Tuning a nanobody against a DUF1922 domain-containing protein

The surface this nanobody covers is a patch of beta strands and adjoining loops on a DUF1922 domain-containing protein from Methanomicrobiaceae. The strands present a tryptophan, a leucine and a valine alongside two acidic residues, while the loops add two histidines, an isoleucine, a proline and an arginine, among others. All structures and outcomes described here are computed predictions, and none has been tested in the laboratory.

Target sequence: MYRVIRCPGCQTFTYVDPYQHWKLCHICGEVIDASRAPVYLEVLNHRDADDLICRLESFLNDVGREDLDEDEKSKLRSEYTRWVRSRMT

Starting nanobody: DVQLVESGGGLVQPGGSLRLSCAYSGSISNIKILDWYRQAPGKERELVAGIAYLKYYGADSTNYADSVKGRFTISRDSAKNTVYLQMNSLKPEDTAVYYCNALVFLRGQVYSYWGQGTQVTVSS

Co-folded model of the target and the binder:
């Protein structure tokens, strides 16, 4: 599963693959420890990660907020799971 | 550019120990990750251990290949611009040329620099 996370240095959304120990942030170059970064969502592939990040950034920008709350994160995870199941049939 | 010079390799008996050093110099302020790799004859180069400073946590993070966990320890001395690999309980399988590698982040790009390597031979 790919893990969608935030850079602790510049707060940009990014993702790590299942085997990545570190990621260099593509914006600020800070080393992100994949085992320590809070996970927003686990997704099946990098295309889903890219799509999710694009939608998250657009939403937060449109509403002038810096982050989702915990209920919104939980809802996001449930919606992705439902979407994945609909594709499997 | 970054220059890397490995030292400390040699011939050792199984169960023995060696400490490798990698001195780094040049444009070092942008180094993000320092790694040890190894390459045995007829095999591909593989990651052995890595160390990175986590600015957000104010601490180093380390990573090890499964084959060396518990036997090898990576560390660094920032005052000496040197990264070390302490190798304990050496096995014939550890015989290889060991390379130091630095990953540099500059202007949105990642650059990789390599040392010349140092030979480690574990004879049974």
């Amino acid at each position: 599963m790919y893990r969608v996370i935030r850079c602790p240095g510049c707060q940009t959304f990014t993702y790590v693959d299942p085997y990545q120990h570190w990621k260099l942030c593509h914006i600020c170059g800070e080393v992100i420890d994949a085992s320590r970064a809070p996970v927003y969502l686990e997704v099946l592939n990098h295309r889903d990660a890219d799509d999710l990040i694009c939608r998250l950034e657009s939403f937060l920008n449109d509403v002038g907020r810096e982050d989702l709350d915990e209920d919104e994160k939980s809802k996001l995870r449930s919606e992705y799971t439902r979407w994945v199941r609909s594709r499997m049939t | 550019d970054v220059q890397l010079v490995e030292s400390g390799g040699g011939l050792v008996q199984p169960g023995g120990s060696l400490r490798l050093s990698c001195a780094y110099s040049g444009s070092i302020s942008n180094i993000k990750i320092l790694d040890w790799y190894r390459q045995a004859p007829g095999k591909e180069r593989e990651l052995v251990a890595g160390i990175a400073y986590l600015k957000y946590y104010g601490a180093d993070s380390t990573n090890y290949a499964d084959s060396v966990k518990g036997r090898f320890t990576i560390s660094r001395d920032s005052a000496k611009n040197t990264v070390y690999l302490q190798m304990n309980s050496l096995k014939p399988e550890d015989t290889a040329v060991y390379y130091c590698n630095a990953l540099v982040f500059l202007r949105g790009q990642v650059y990789s620099y390599w040392g010349q390597g140092t030979q480690v031979t574990v004879s049974s």

Residues are numbered sequentially along each chain, not by an antibody scheme. In the starting model, the binder's I33, A52, S61 and N63 gather around target W22, and its K32, I33 and V110 meet target L24. CDR2 also reaches target P8, E30, V31, D33 and R36, while F105 in CDR3 lies against target C28 and G29. Each trial alters the binder and is compared with the best design so far, which is initially the starting nanobody.

Trial 1 makes Y56->R in CDR2, where the tyrosine rests against target P8. The substitution is predicted to be harmless but no real help, and it is not kept. The arginine still touches P8, hydrogen bonds to its backbone and forms a salt bridge with target E30. Elsewhere, some packing is gained and some lost, and the hydrogen bond from binder S61 to target D33 disappears, so the changes may cancel.

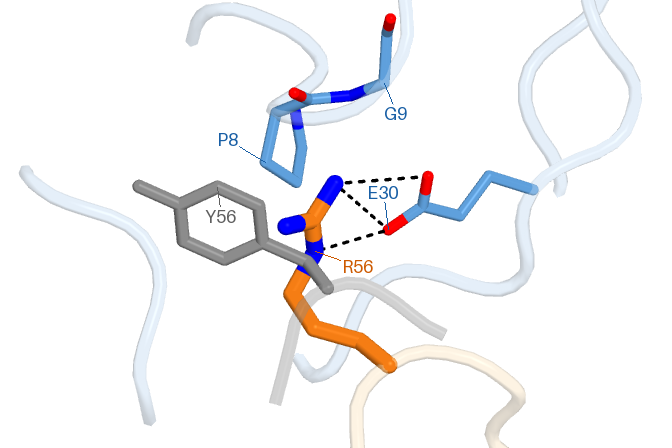
Y56->R beside target P8, G9 and E30, with the old side chain in gray, the new one in orange and target residues in blue. Each close-up shows one of several predicted models, with close polar atoms joined by dashes; the text goes by what most predictions agree on, which may be fewer bonds.

Trial 2, V110->I, adds one carbon to a CDR3 side chain that touches target L24. The variant is a poorer predicted binder. It has no reliable modelled position on the target, so its contacts cannot be read. One possibility is that valine already fills the available space.

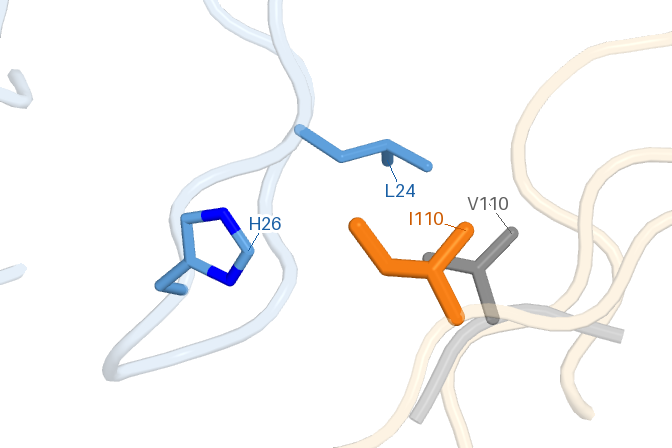
V110->I with target L24 and H26.

Trial 3 returns to the tyrosine beside target P8 with Y56->W. The calculation disfavors it, and the binder's placement becomes uncertain. Since the long but flexible arginine is tolerated here, the trouble may be the broad, rigid shape of the indole ring.

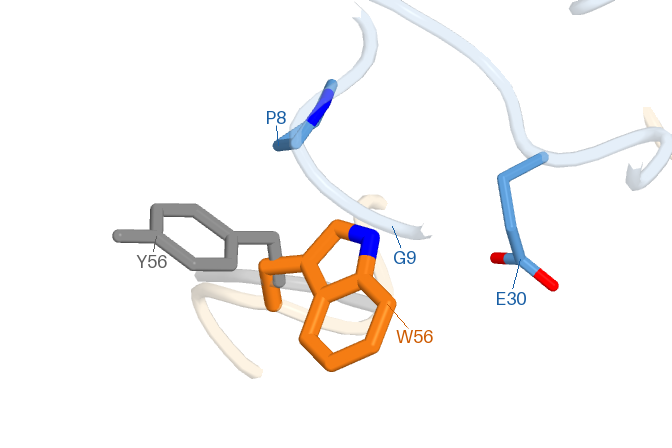
Y56->W near target P8, G9 and E30.

Trial 4 tries A52->W at a CDR2 alanine that sits against target W22 and V31. This design is predicted to bind far more weakly, and no dependable complex emerges. An alanine already in contact with the target leaves little room behind it, so a tryptophan probably holds the two surfaces apart.

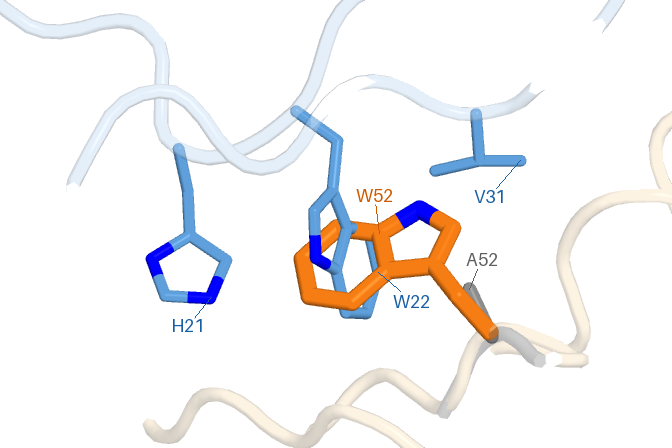
A52->W, laid onto the earlier design's pose, with target H21, W22 and V31.

Trial 5 combines Y57->Q + F105->L. The CDR2 tyrosine leans on target R36, and the CDR3 phenylalanine covers target C28 and G29. Predicted binding is about the same, and the pair is not carried forward. Q57 makes no lasting contact, while L105 still reaches target G29. Binder D35 gains a hydrogen bond to target W22 as binder S61 loses one, and other packing shifts too. Neither aromatic ring appears essential, perhaps because the interface can readjust.

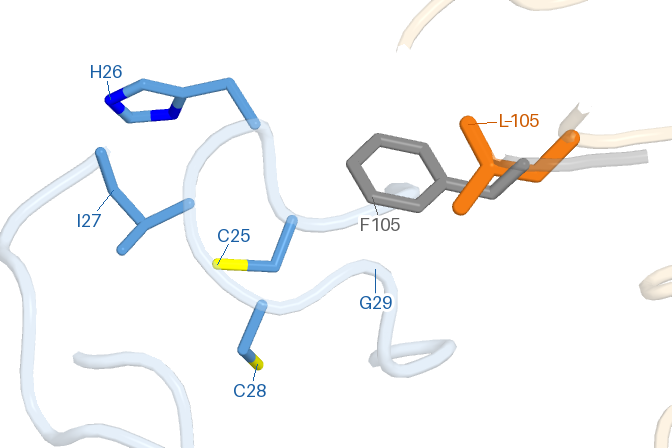
F105->L beside target C25, H26, I27, C28 and G29.

Trial 6 makes I51->W + Y57->T in CDR2. The isoleucine only grazes target W22, and the tyrosine lies against target R36. The modelled interface deteriorates sharply, leaving no trustworthy pose. Because the tyrosine could be replaced in trial 5, suspicion falls on the bulky W51, which may distort the base of the loop, but a cost from the threonine cannot be excluded.

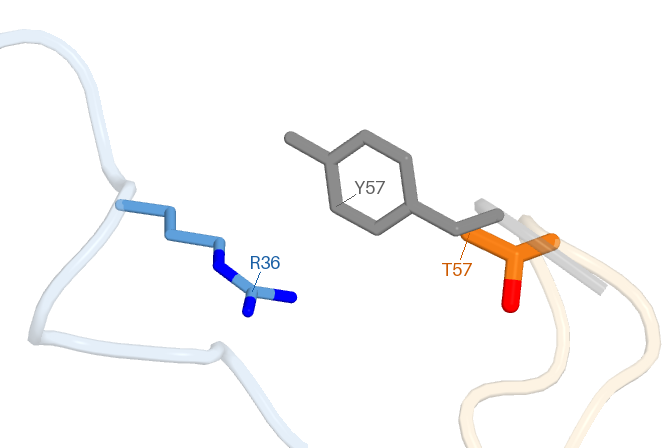
Y57->T with target R36.

Trial 7 pairs G50->W + L54->R, also in CDR2. The glycine is just within reach of target W22, while the leucine contacts target V31, D33 and R36. The pair is strongly disfavored by the calculation, and the binder cannot be placed with confidence. Tryptophan may crowd target W22, and arginine, although it could pair with target D33, brings a like charge near target R36. The two effects cannot be separated here.

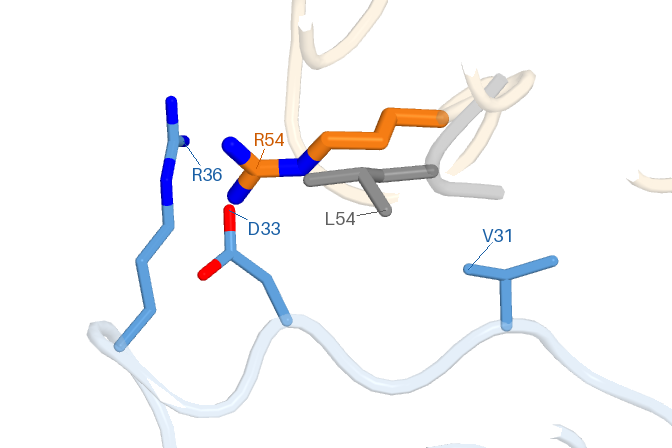
L54->R, superimposed on the earlier design's pose, with target V31, D33 and R36.

Trial 8 changes only the glycine at the edge of target W22, with G50->Y. The result is a much poorer predicted binder, again without a settled pose. A large ring at position 50 is therefore damaging by itself, which fits the idea that target W22 needs the room a glycine leaves.

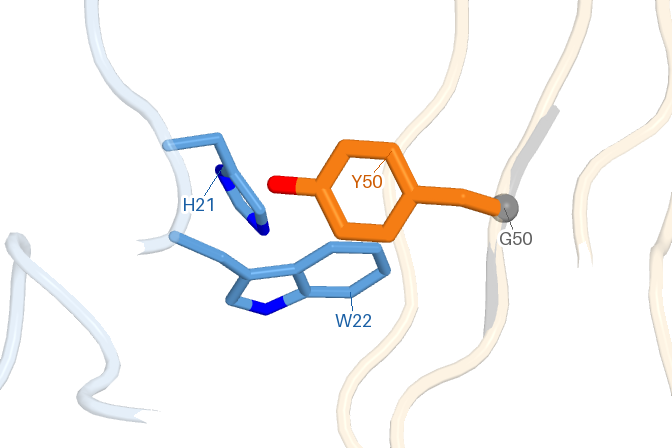
G50->Y, laid onto the earlier design's pose, near target H21 and W22.

Trial 9 moves to CDR1 with K32->N, replacing a lysine that lies against target L24. The substitution is predicted to be harmful, and the new contacts are too uncertain to describe. Lysine has a long hydrocarbon stem that can pack against a leucine, and the short, polar asparagine may be unable to stand in for it.

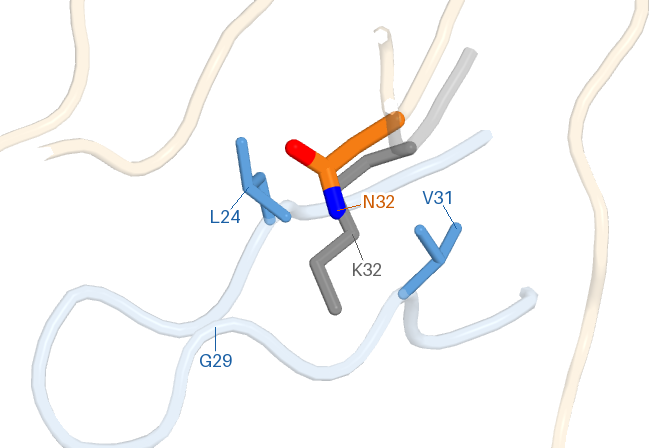
K32->N with target L24, G29 and V31.

Trial 10 puts a hydrophobic residue at the same contact with target L24, through K32->L. Binding is predicted to be much weaker, with no well-defined complex. Hydrophobicity alone thus seems not to be what lysine supplies. Its reach, flexibility or charge may matter, since asparagine and leucine both give up all three.

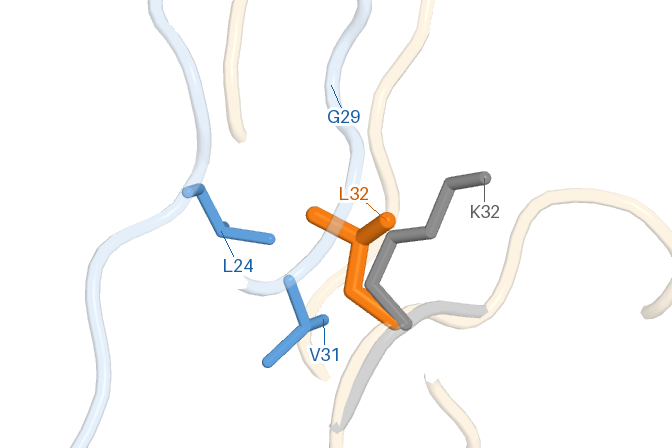
K32->L, overlaid on the earlier design's pose, with target L24, G29 and V31.

Trial 11 alters two CDR2 neighbors, L54->N + K55->Y. The leucine touches target V31, D33 and R36, and the lysine touches target E30. Together the substitutions are predicted to be very harmful, and the binder finds no clear resting place. Losing a nonpolar partner for V31, or a positive charge near E30, could each be responsible.

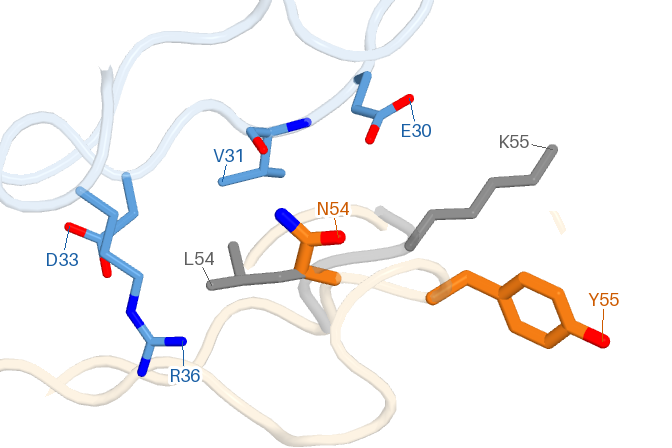
L54->N + K55->Y, laid onto the earlier design's pose, with target E30, V31, D33 and R36.

Trial 12 makes G108->R at a CDR3 glycine that has no consistent contact with the target. The calculation favors it, and this becomes the best design so far. The arginine only brushes target H26 and I27, too lightly for contacts to explain the gain. Replacing glycine may restrict the loop's motion, or the long side chain may loosely extend the rim of the interface.

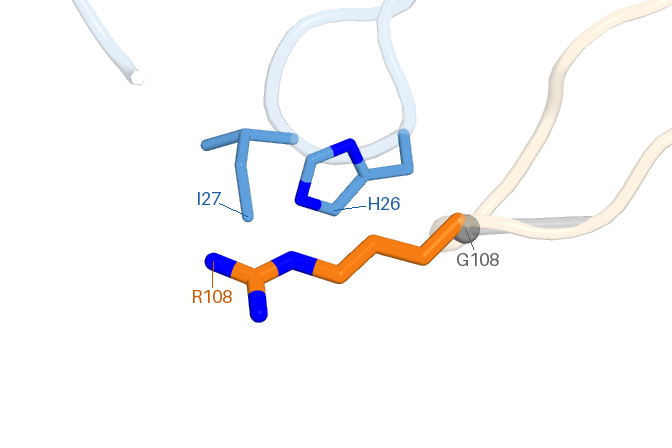
G108->R near target H26 and I27.

Trial 13, on the design carrying R108, tests A52->R at the alanine facing target W22 and V31. The modelled interface deteriorates severely, and no reliable arrangement remains. Flexible arginine fares much as rigid tryptophan did, which points to lack of space, possibly compounded by burying a charge.

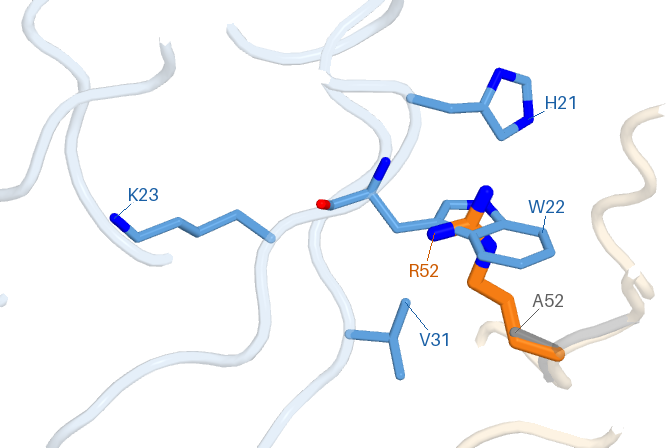
A52->R, superimposed on the earlier design's pose, with target H21, W22, K23 and V31.

Trial 14 makes D35->N in CDR1, where the aspartate has only glancing contact with target W22. The variant is predicted to bind more tightly, so N35 joins R108 in the best design so far. The asparagine touches W22 just as lightly, and the contacts offer no explanation. A plausible reason is that a neutral amide of similar size costs less to shield from water beside the tryptophan than a charged carboxylate does.

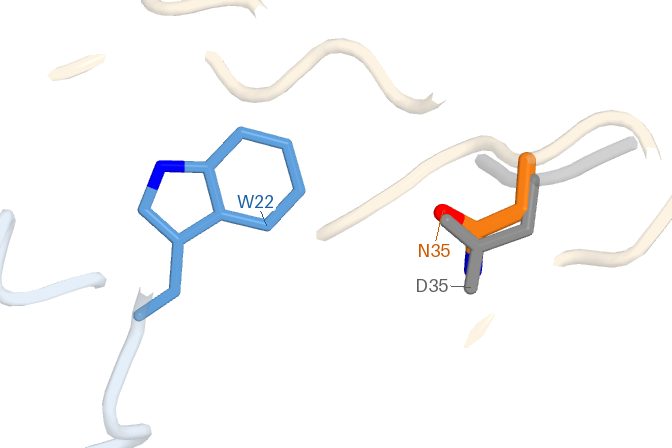
D35->N beside target W22.

Trial 15 combines A52->V + Y53->T in CDR2. The alanine meets target W22 and V31, and the tyrosine skims V31. This is a far poorer predicted binder, with an uncertain pose, and it is set aside. The earlier results at position 52 suggest that even valine could be too large, although the change at 53 may contribute.

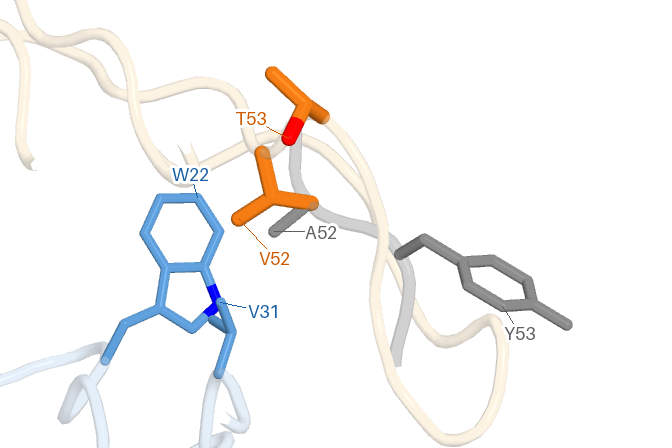
A52->V + Y53->T with target W22 and V31.

Trial 16 makes Y56->R + F105->N, replacing the CDR2 tyrosine on target P8 and the CDR3 phenylalanine on target C28 and G29. The modelled interface improves, and both substitutions are kept. R56 again touches target P8, hydrogen bonds to its backbone and forms a salt bridge with target E30. N105 fits against target L24 and G29 and hydrogen bonds to the backbone of target H26 and G29. Nearby, binder R108 settles on target I27 and binder V110 reaches target H26. Binder I33 trades target L24 for V31, while binder A52 and L54 lose touch with target V31 and R36, respectively.

An amide can satisfy exposed backbone groups as phenylalanine and leucine cannot, which makes N105 an attractive explanation, especially as Y56->R alone made little difference. That earlier trial lacked N35 and R108, however, and F105->N is never tested alone, so the gain belongs to the pair.

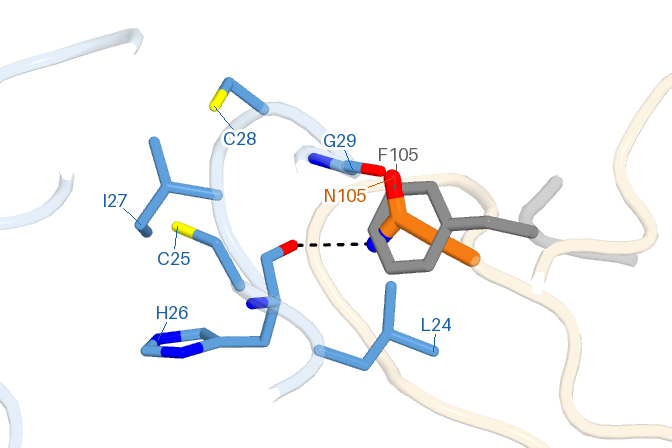
F105->N with target L24, C25, H26, I27, C28 and G29.

The best design overall carries D35->N + Y56->R + F105->N + G108->R. It is a far better predicted binder than the starting nanobody, and its interface is modelled with confidence.

Final nanobody: DVQLVESGGGLVQPGGSLRLSCAYSGSISNIKILNWYRQAPGKERELVAGIAYLKRYGADSTNYADSVKGRFTISRDSAKNTVYLQMNSLKPEDTAVYYCNALVNLRRQVYSYWGQGTQVTVSS

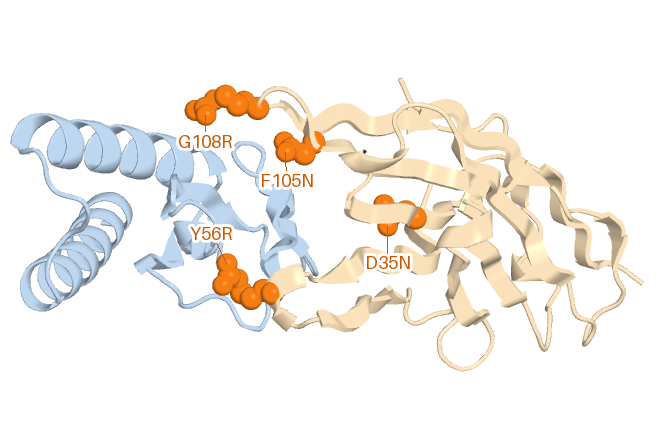
The whole final complex, with the target in pale blue, the binder in pale orange and the side chains that differ from the start as orange spheres.

The predictions favor a binder that preserves a close fit around target W22, L24 and V31. Binder I33, A52 and L54 supply nonpolar packing there, and framework residues S61, T62 and N63 hold target H21 and W22 through packing and hydrogen bonds. Beside target W22, the calculation favors very small residues at binder positions 50 and 52 and a neutral amide at 35. Against target L24, it prefers lysine at 32 to asparagine or leucine, and valine at 110 to isoleucine.

Around that center, the predictions favor polar side chains: arginine at binder position 108 beside target I27, and the combination of arginine at 56, reaching target P8 and E30, with asparagine at 105, bonding to the backbone of target H26 and G29. The ring at binder position 57 appears dispensable. The changes to avoid are added bulk at 50 or 52 and tryptophan at 56. Binder positions 51, 53, 54 and 55 also call for caution, although their substitutions were disfavored only as members of pairs.